Researcher: The target is an HD domain-containing protein: MINRLHMAMIELYKGDAKRIQHFCKVHSYAKLIAQMENVDDKCLFIIETAALTHDIGIHTCEEKYGECGGKLQEKEGPAIAAGLLDRLGFDSEVSERVQYLIGHHHTYNNIDGIDYQILVEADFLVNICDDNLTKDAALKAYNNIFKTESGKKICQEMFGL

The starting nanobody, numbered sequentially along its chain, is: QVQLVESGGGSVQAGGSLRLSCAASGQISSFQILGWFRQAPGKEREGVAALDTILDMTYYADSVKGRFTVSLDNAKNTVYLQMNSLKPEDTALYYCAAQRTYSFRWRGQKEYDYWGQGTQVTVSA

A model of the two together, with the target as the first chain:
């Protein structure tokens, strides 16, 4: 089911290799962190689904607003994800949690679960690199954002902290 | 709901200093990015400085780096912009703005949910 979702996201973002690579990378790190933290199978499924779909709102944001950052993605993404996940036959409880995660994945001051925390950590690992943040910024993120032992370890190794 | 009110603008001679204040009606610490923008007559509004409350970092436009300092006083629910060594080119209407969500694009005006009404800064030669 995850592979069907992954292919559906690639098709939805046809021609946008940068965005496709982004959600592939976030999914890979989110899955790795979740497995190393020993989350249960339902939590892992939610994390993988959310990681693949977290940026689903970007194209709509770019068409409506001419740009797309965290606020606009959180506004536009949930409804688009709901439609895709429904078409693919995802359970409603999974879809509702994934919509919540998409709607909050750039809001870091009220994280309410390990699935949310892992998604935020995985997204940060990719964005620190893709946005060319400094080593000092990576260290600040390590201290202020990363909470899982696995995410901290990966962050340290990736950025030489 | 949340209101941002700037103060501290005025007229000053080149080389002088001013401190702008931005008071929030809600908890200012709940915002993830706090930004200062400016708009000179006939120009586009541009990002000047920002405080990142998530990474605990500050950002500055190249034109003001070393001269301007952004800071936050949580107890007073106020963000400040200290402007030193002012130049006539700094003359503009200065705006305080805040993001509830997080974006590394601190200059992206559309990422900001709340805006003040602006305070005028005029720097004479």
């Amino acid at each position: 089911m995850i592979n069907r979702l992954h292919m559906a996201m690639i098709e939805l973002y046809k021609g946008d290799a940068k965005r496709i690579q982004h959600f592939c990378k976030v999914h890979s790190y989110a899955k790795l962190i979740a497995q190393m933290e020993n989350v249960d199978d339902k939590c892992l499924f939610i994390i993988e689904t959310a990681a693949l779909t977290h940026d689903i709102g970007i194209h709509t944001c770019e068409e409506k607003y001419g740009e797309c950052g965290g606020k606009l993605q959180e506004k536009e993404g949930p409804a688009i994800a709901a439609g895709l996940l429904d078409r693919l036959g995802f359970d409603s409880e999974v879809s509702e949690r994934v919509q919540y995660l998409i709607g909050h994945h750039h809001t870091y001051n009220n994280i309410d679960g390990i699935d949310y925390q892992i998604l935020v950590e995985a997204d940060f690992l990719v964005n620190i690199c893709d946005d060319n943040l400094t080593k000092d910024a990576a260290l600040k993120a390590y201290n202020n954002i990363f909470k899982t032992e696995s995410g901290k370890k990966i962050c340290q190794e990736m950025f030489g902290l | 709901q949340v209101q941002l009110v700037e103060s501290g603008g005025g007229s000053v001679q080149a080389g002088g200093s001013l401190r702008l204040s931005c008071a929030a009606s809600g908890q200012i610490s709940s915002f993830q990015i706090l930004g200062w923008f400016r708009q000179a007559p006939g120009k586009e509004r541009e990002g000047v400085a920002a405080l990142d409350t998530i990474l605990d970092m500050t950002y500055y436009a190249d034109s003001v780096k070393g001269r301007f300092t952004v800071s936050l006083d949580n107890a007073k629910n106020t963000v400040y912009l200290q402007m030193n060594s002012l130049k006539p080119e700094d003359t503009a209407l200065y705006y305080c703005a805040a993001q509830r969500t997080y974006s590394f694009r601190w200059r992206g005006q559309k990422e900001y949910d709340y805006w003040g009404q602006g305070t005028q800064v005029t720097v004479s030669a």

Modeller: Every structure and binding outcome here is a computed prediction, with nothing measured.

Researcher: Binder L55, in CDR2, rests against target F124, K140 and A141. Would L55A be a step backward?

Modeller: Yes, predicted binding worsens sharply, and no reliable bound arrangement emerges. Alanine probably cannot fill the space leucine occupies among those helical residues. The starting sequence remains the working design.

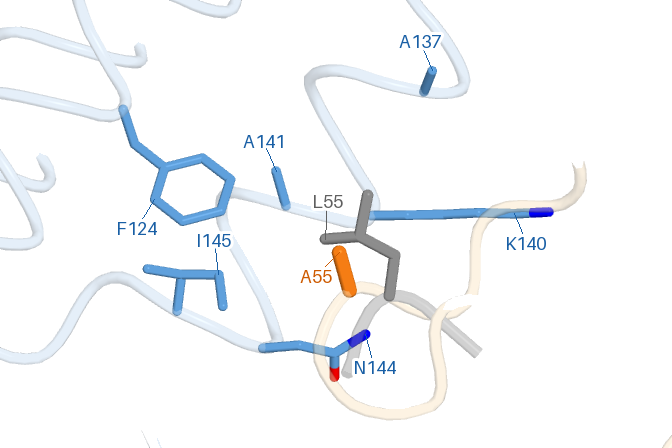
L55A near target F124, K140 and A141, with the old side chain gray, the new one orange and target residues blue. Each close-up shows one of several predicted models, with close polar atoms joined by dashes; some don't hold up in repeat predictions, and the text doesn't count them.

Researcher: Binder I54 sits against target Y108 and I145, with a backbone hydrogen bond to N144, while binder D56 grazes K140 and N144. If we swap in I54T and D56T, does the binder hold on differently?

Modeller: Yes, it is predicted to lose hold, and its placement becomes uncertain. Threonine may be too small and polar at 54, but either mutation could be responsible. Neither is kept.

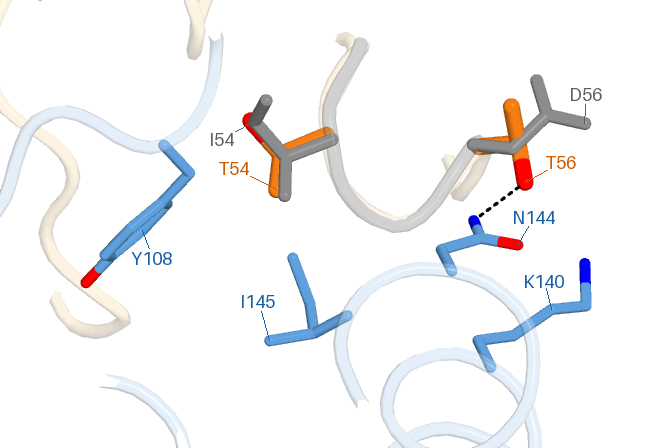
I54T and D56T with target Y108, K140, N144 and I145.

Researcher: I54F puts an aromatic ring where isoleucine meets target Y108 and I145. Would the binder lose grip?

Modeller: Yes, its predicted grip loosens greatly, so isoleucine stays. There is no trustworthy complex to inspect, but phenylalanine is also hydrophobic, which suggests a problem of size or shape.

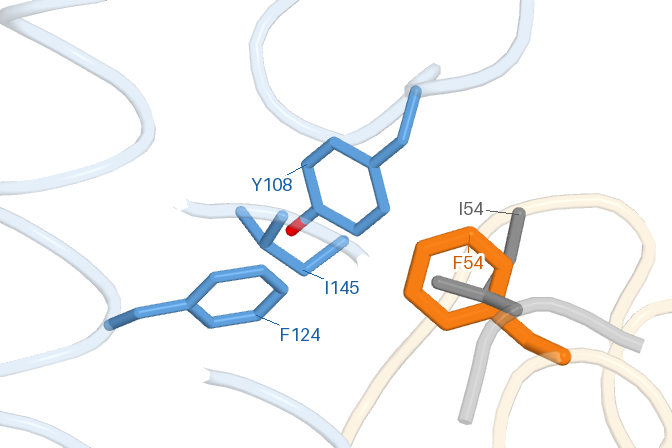
I54F with target Y108, F124 and I145.

Researcher: In CDR3, binder R105 only brushes target E67 and C68. How would R105Y change engagement?

Modeller: It weakens predicted engagement and leaves the binding position unsettled, so it is dropped. Such faint contacts don't explain the loss, though a rigid ring may be awkward in this loop.

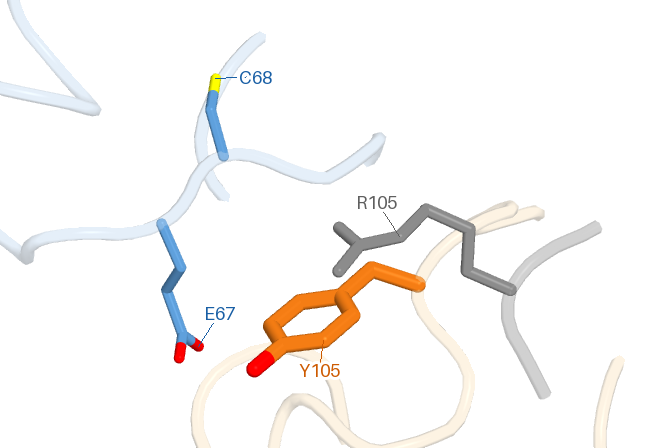
R105Y with target E67 and C68.

Researcher: Binder F104 lies against target F124, N127, D131 and L133. Good or bad for binding: F104R?

Modeller: Very good, in the prediction. Arginine gives up most of those contacts but forms a salt bridge with target D131. Pairing with that acid probably suits the site better than covering it with a nonpolar ring. Nearby, binder I54 gains target F124, and binder D56 replaces L55 and M57 against target K140. F104R enters the working design.

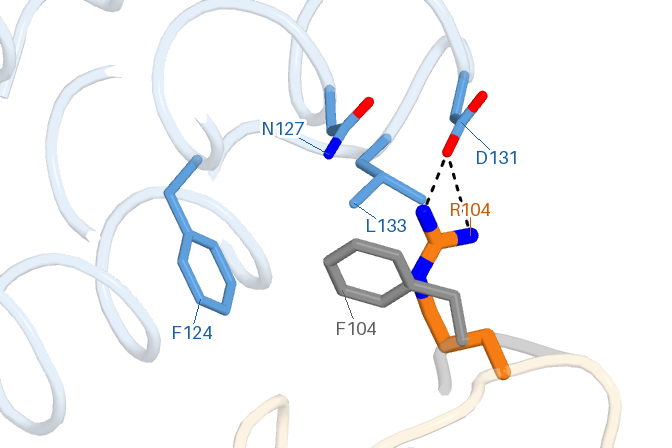
F104R with target F124, N127, D131 and L133.

Researcher: Binder I54 now touches target Y108, F124 and I145. Binder Y102 lies against target H106 and Y108, and bonds backbone to backbone with H106. Would I54L with Y102G be a step backward?

Modeller: Yes, predicted binding worsens, and both are discarded. Leucine picks up packing on target N144 but misses F124. Glycine keeps the backbone bond without any side-chain packing, and binder T101 loses its hydrogen bonds to target E74 and T107. Either mutation could account for the decline.

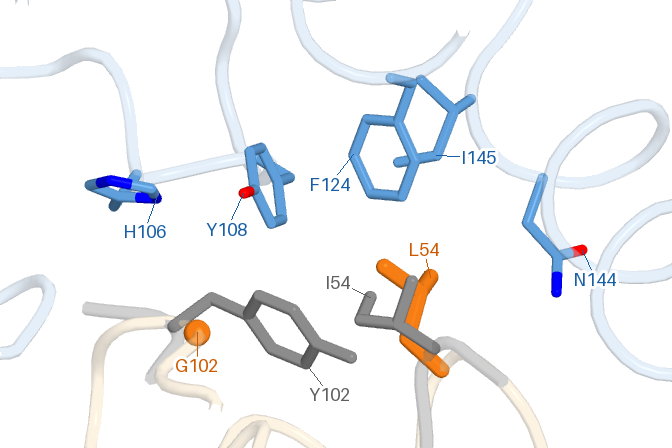
I54L and Y102G with target H106, Y108, F124, N144 and I145.

Researcher: Binder T101 touches target G70, K71, E74 and H106, and hydrogen-bonds to E74 and T107. With T101S, does the binder hold on differently?

Modeller: Yes, it is predicted to hold on better. Serine keeps both hydrogen bonds, although it packs only against K71, and binder K110 regains a bond to the backbone of target Y65. The hydroxyl seems to be the useful part, and shedding the methyl may let the loop settle. T101S joins the working design.

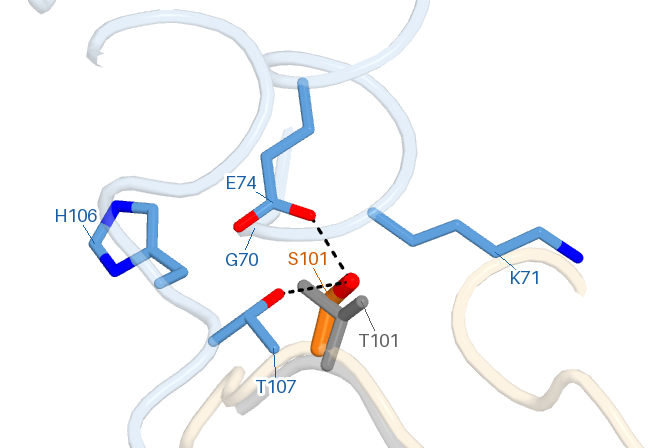
T101S with target G70, K71, E74, H106 and T107.

Researcher: Binder M57 skims target A137, and Y102 still lies on target H106 and Y108. Would M57L with Y102H cost any grip?

Modeller: No, predicted grip stays about the same. Leucine lightly touches target L133 and A137. Histidine retains the backbone bond and the Y108 contact, though it no longer packs on H106. Another flat ring may be an adequate substitute, unless the two mutations offset each other. The working design is unchanged.

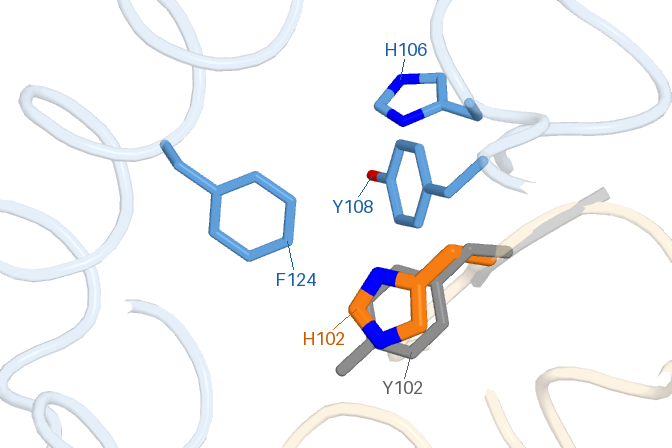
Y102H with target H106, Y108 and F124.

Researcher: Binder S30, in CDR1, grazes target N109, while S101 touches target K71 and bonds to E74 and T107. How would S30H with S101N change engagement?

Modeller: Predicted engagement is much weaker, so neither stays. Histidine finds no lasting contact, while asparagine keeps serine's partners. Binder K110 and Y112 lose hydrogen bonds to target Y65 and K71, respectively. A larger residue at 101 might displace the loop, but I can't separate that from S30H.

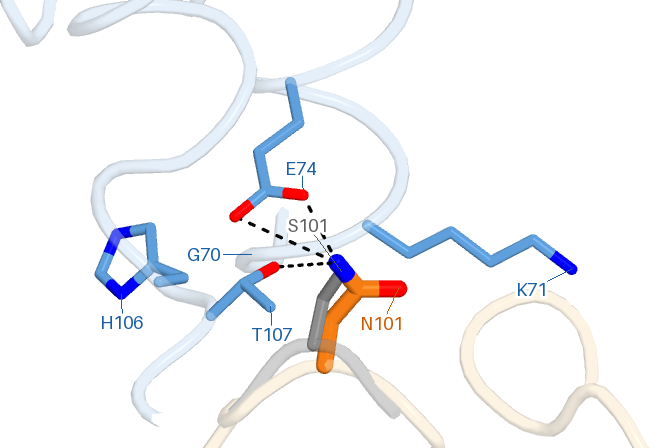
S101N with target G70, K71, E74, H106 and T107.

Researcher: Binder S103 rests on target G69, and I54 on target Y108, F124 and I145. Good or bad for binding: I54T with S103Y?

Modeller: Very bad, as modelled. Tyrosine adds contact with target E67, but threonine misses F124, and binder D113 loses its salt bridge to target K71. Both designs containing I54T fall behind, which casts suspicion on it, although neither isolates it. This pair is dropped too.

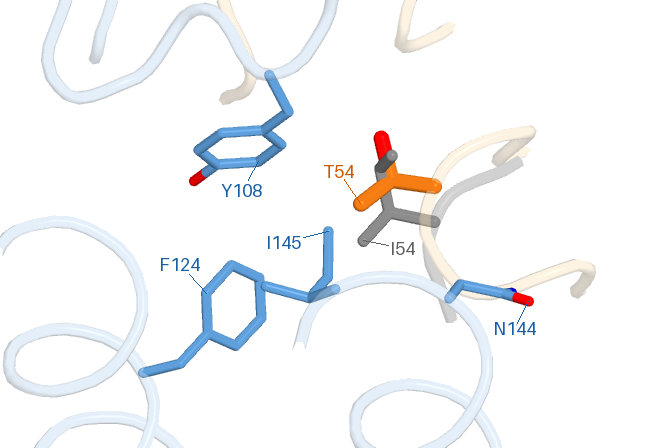
I54T with target Y108, F124, N144 and I145.

Researcher: In CDR3, binder G108 hardly reaches target E67. Binder K110 leans on target Y65 and L72 and bonds to the Y65 backbone. Would G108S with K110L be a step backward?

Modeller: No, it is a predicted step forward. Serine hydrogen-bonds to E67, while leucine gives up the backbone bond and nestles against Y65, E67 and L72. Binder S101 loses its bond to target T107, and binder E111 comes close to the like-charged E67. The new hydrogen bond, the nonpolar packing or both may outweigh those costs. The working design takes both mutations.

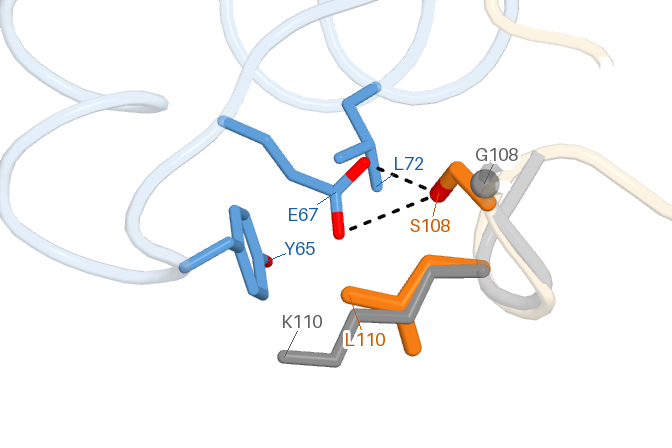
K110L and G108S with target Y65, E67 and L72.

Researcher: Y102I replaces the binder ring lying on target H106 and Y108 with a branched side chain. Does the binder hold on differently?

Modeller: Yes, it loses much of its predicted hold. Isoleucine keeps the backbone bond and touches Y108, but stops packing on H106. Binder Q32 also loses its hydrogen bonds to the backbone of both target residues. The tyrosine may help organize this shared patch, and it stays.

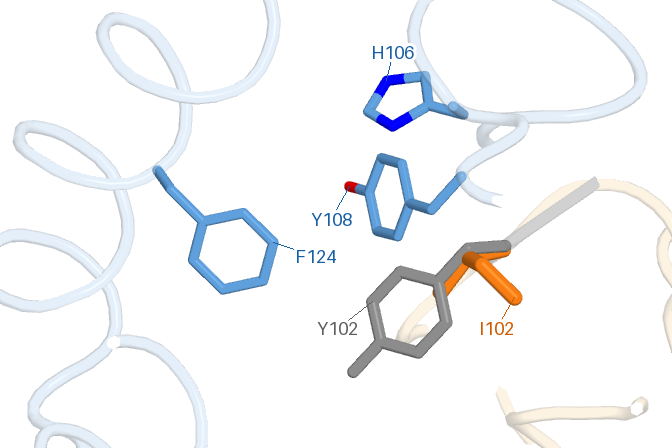
Y102I with target H106, Y108 and F124.

Researcher: Binder S108 hydrogen-bonds to target E67. Would S108L cost the binder grip?

Modeller: Yes, its modelled grip loosens a great deal. The new leucine makes no persistent contact, and binder L110 comes away from target Y65, E67 and L72. Losing the hydroxyl or adding bulk probably unseats this stretch of CDR3. Serine is retained.

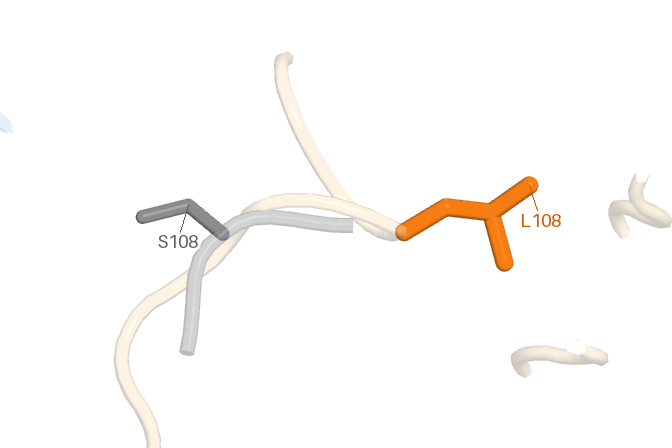
S108L, with the old binder laid onto the new pose and no target residue close enough to draw.

Researcher: Binder R105 now brushes target E67, C68 and G69. How would R105L change engagement?

Modeller: Predicted engagement is essentially unchanged, with leucine just skimming C68 and G69. The positive charge appears dispensable, so tyrosine's earlier setback may reflect its shape, although that was in a different background. The working design keeps arginine.

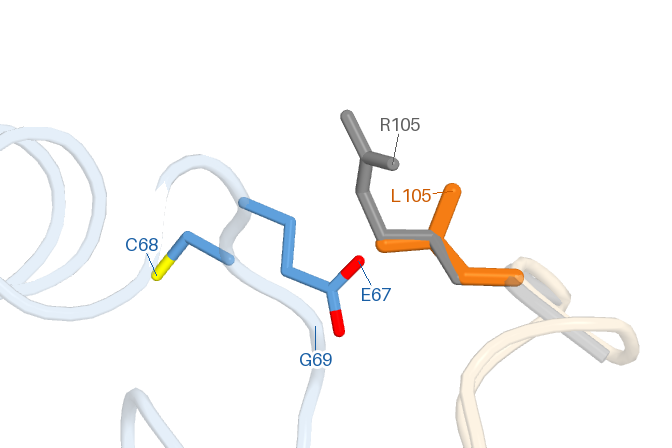
R105L with target E67, C68 and G69.

Researcher: Binder S30 is only in light contact with target N109. Good or bad for binding: S30I?

Modeller: Neither, according to the prediction. Isoleucine hydrogen-bonds to N109 through its backbone, as serine does in the starting design. That bond needs no particular side chain, which may explain the indifference. S30I is not carried forward.

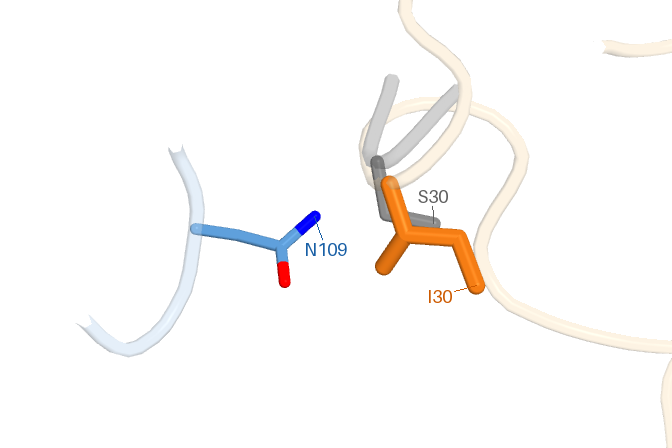
S30I with target N109.

Researcher: Binder Y102 packs on target H106 and Y108 and shares a backbone bond with H106. Would Y102P be a step backward?

Modeller: Yes, predicted binding worsens severely, with no dependable placement on the target. Proline removes the aromatic ring, restricts the backbone and lacks an amide hydrogen, any of which could disrupt the pairing with H106. It is dropped.

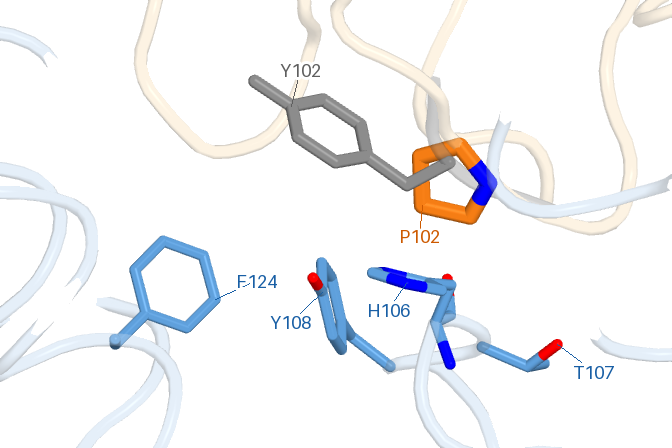
Y102P with target H106, T107, Y108 and F124.

Researcher: If we swap in Y102L against the same target H106 and Y108, does the binder hold on differently?

Modeller: Yes, its predicted hold is far weaker. Leucine keeps the backbone bond and Y108 contact but not the H106 packing, and binder I54 loses target F124. Histidine shows those same losses in a design that holds level, so contacts alone don't explain this. A flat ring may simply fit better, and tyrosine stays.

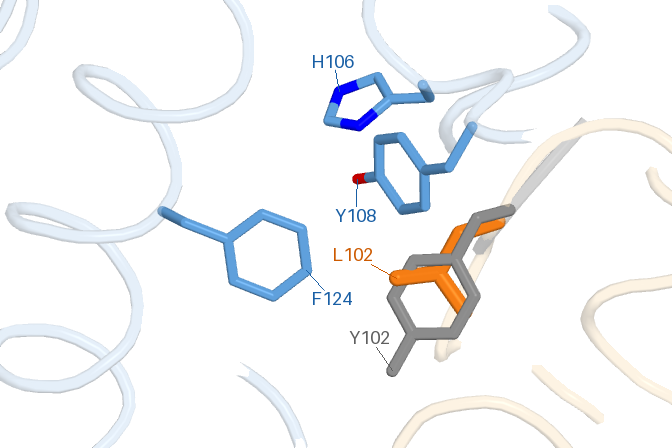
Y102L with target H106, Y108 and F124.

Researcher: Which design is best overall?

Modeller: The one carrying T101S, F104R, G108S and K110L. It has a confidently modelled interface and is predicted to bind far better than the start: QVQLVESGGGSVQAGGSLRLSCAASGQISSFQILGWFRQAPGKEREGVAALDTILDMTYYADSVKGRFTVSLDNAKNTVYLQMNSLKPEDTALYYCAAQRSYSRRWRSQLEYDYWGQGTQVTVSA

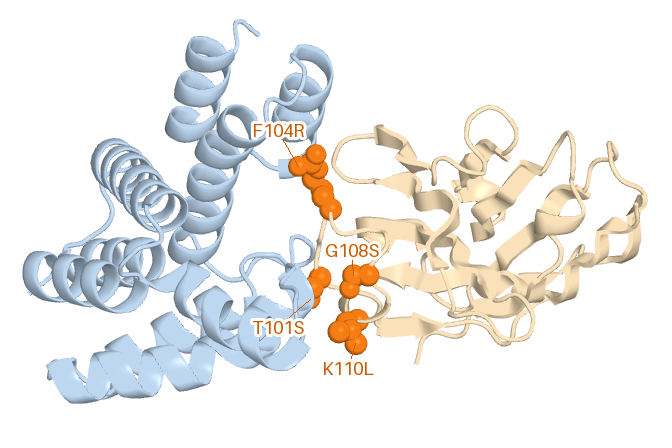
The whole final complex, with the target pale blue, the binder pale orange and side chains that differ from the start as orange spheres.

Researcher: What does this target want from a binder?

Modeller: In CDR2, the predictions favor medium-sized hydrophobic residues: isoleucine at 54 against target Y108, F124 and I145, and leucine at 55 against target A141.

In CDR3, they favor a small hydroxyl at 101 for target E74, an aromatic ring at 102 on target H106 and Y108, and arginine at 104 for target D131. Serine at 108 and leucine at 110 are favored as a pair around target Y65, E67 and L72.

Binder Q32 and E111 bond to the target's backbone, and binder D56 and D113 form salt bridges with target K140 and K71, though none is varied alone. Binder positions 30, 57 and 105 look more tolerant, but changes there bring no predicted gain.

The predictions argue against alanine at 55, phenylalanine at 54, tyrosine at 105, leucine at 108, and isoleucine, leucine or proline at 102. Overall, they favor close-fitting nonpolar side chains on the target's hydrophobic patches, and hydrogen-bond donors or positive charge facing its acids.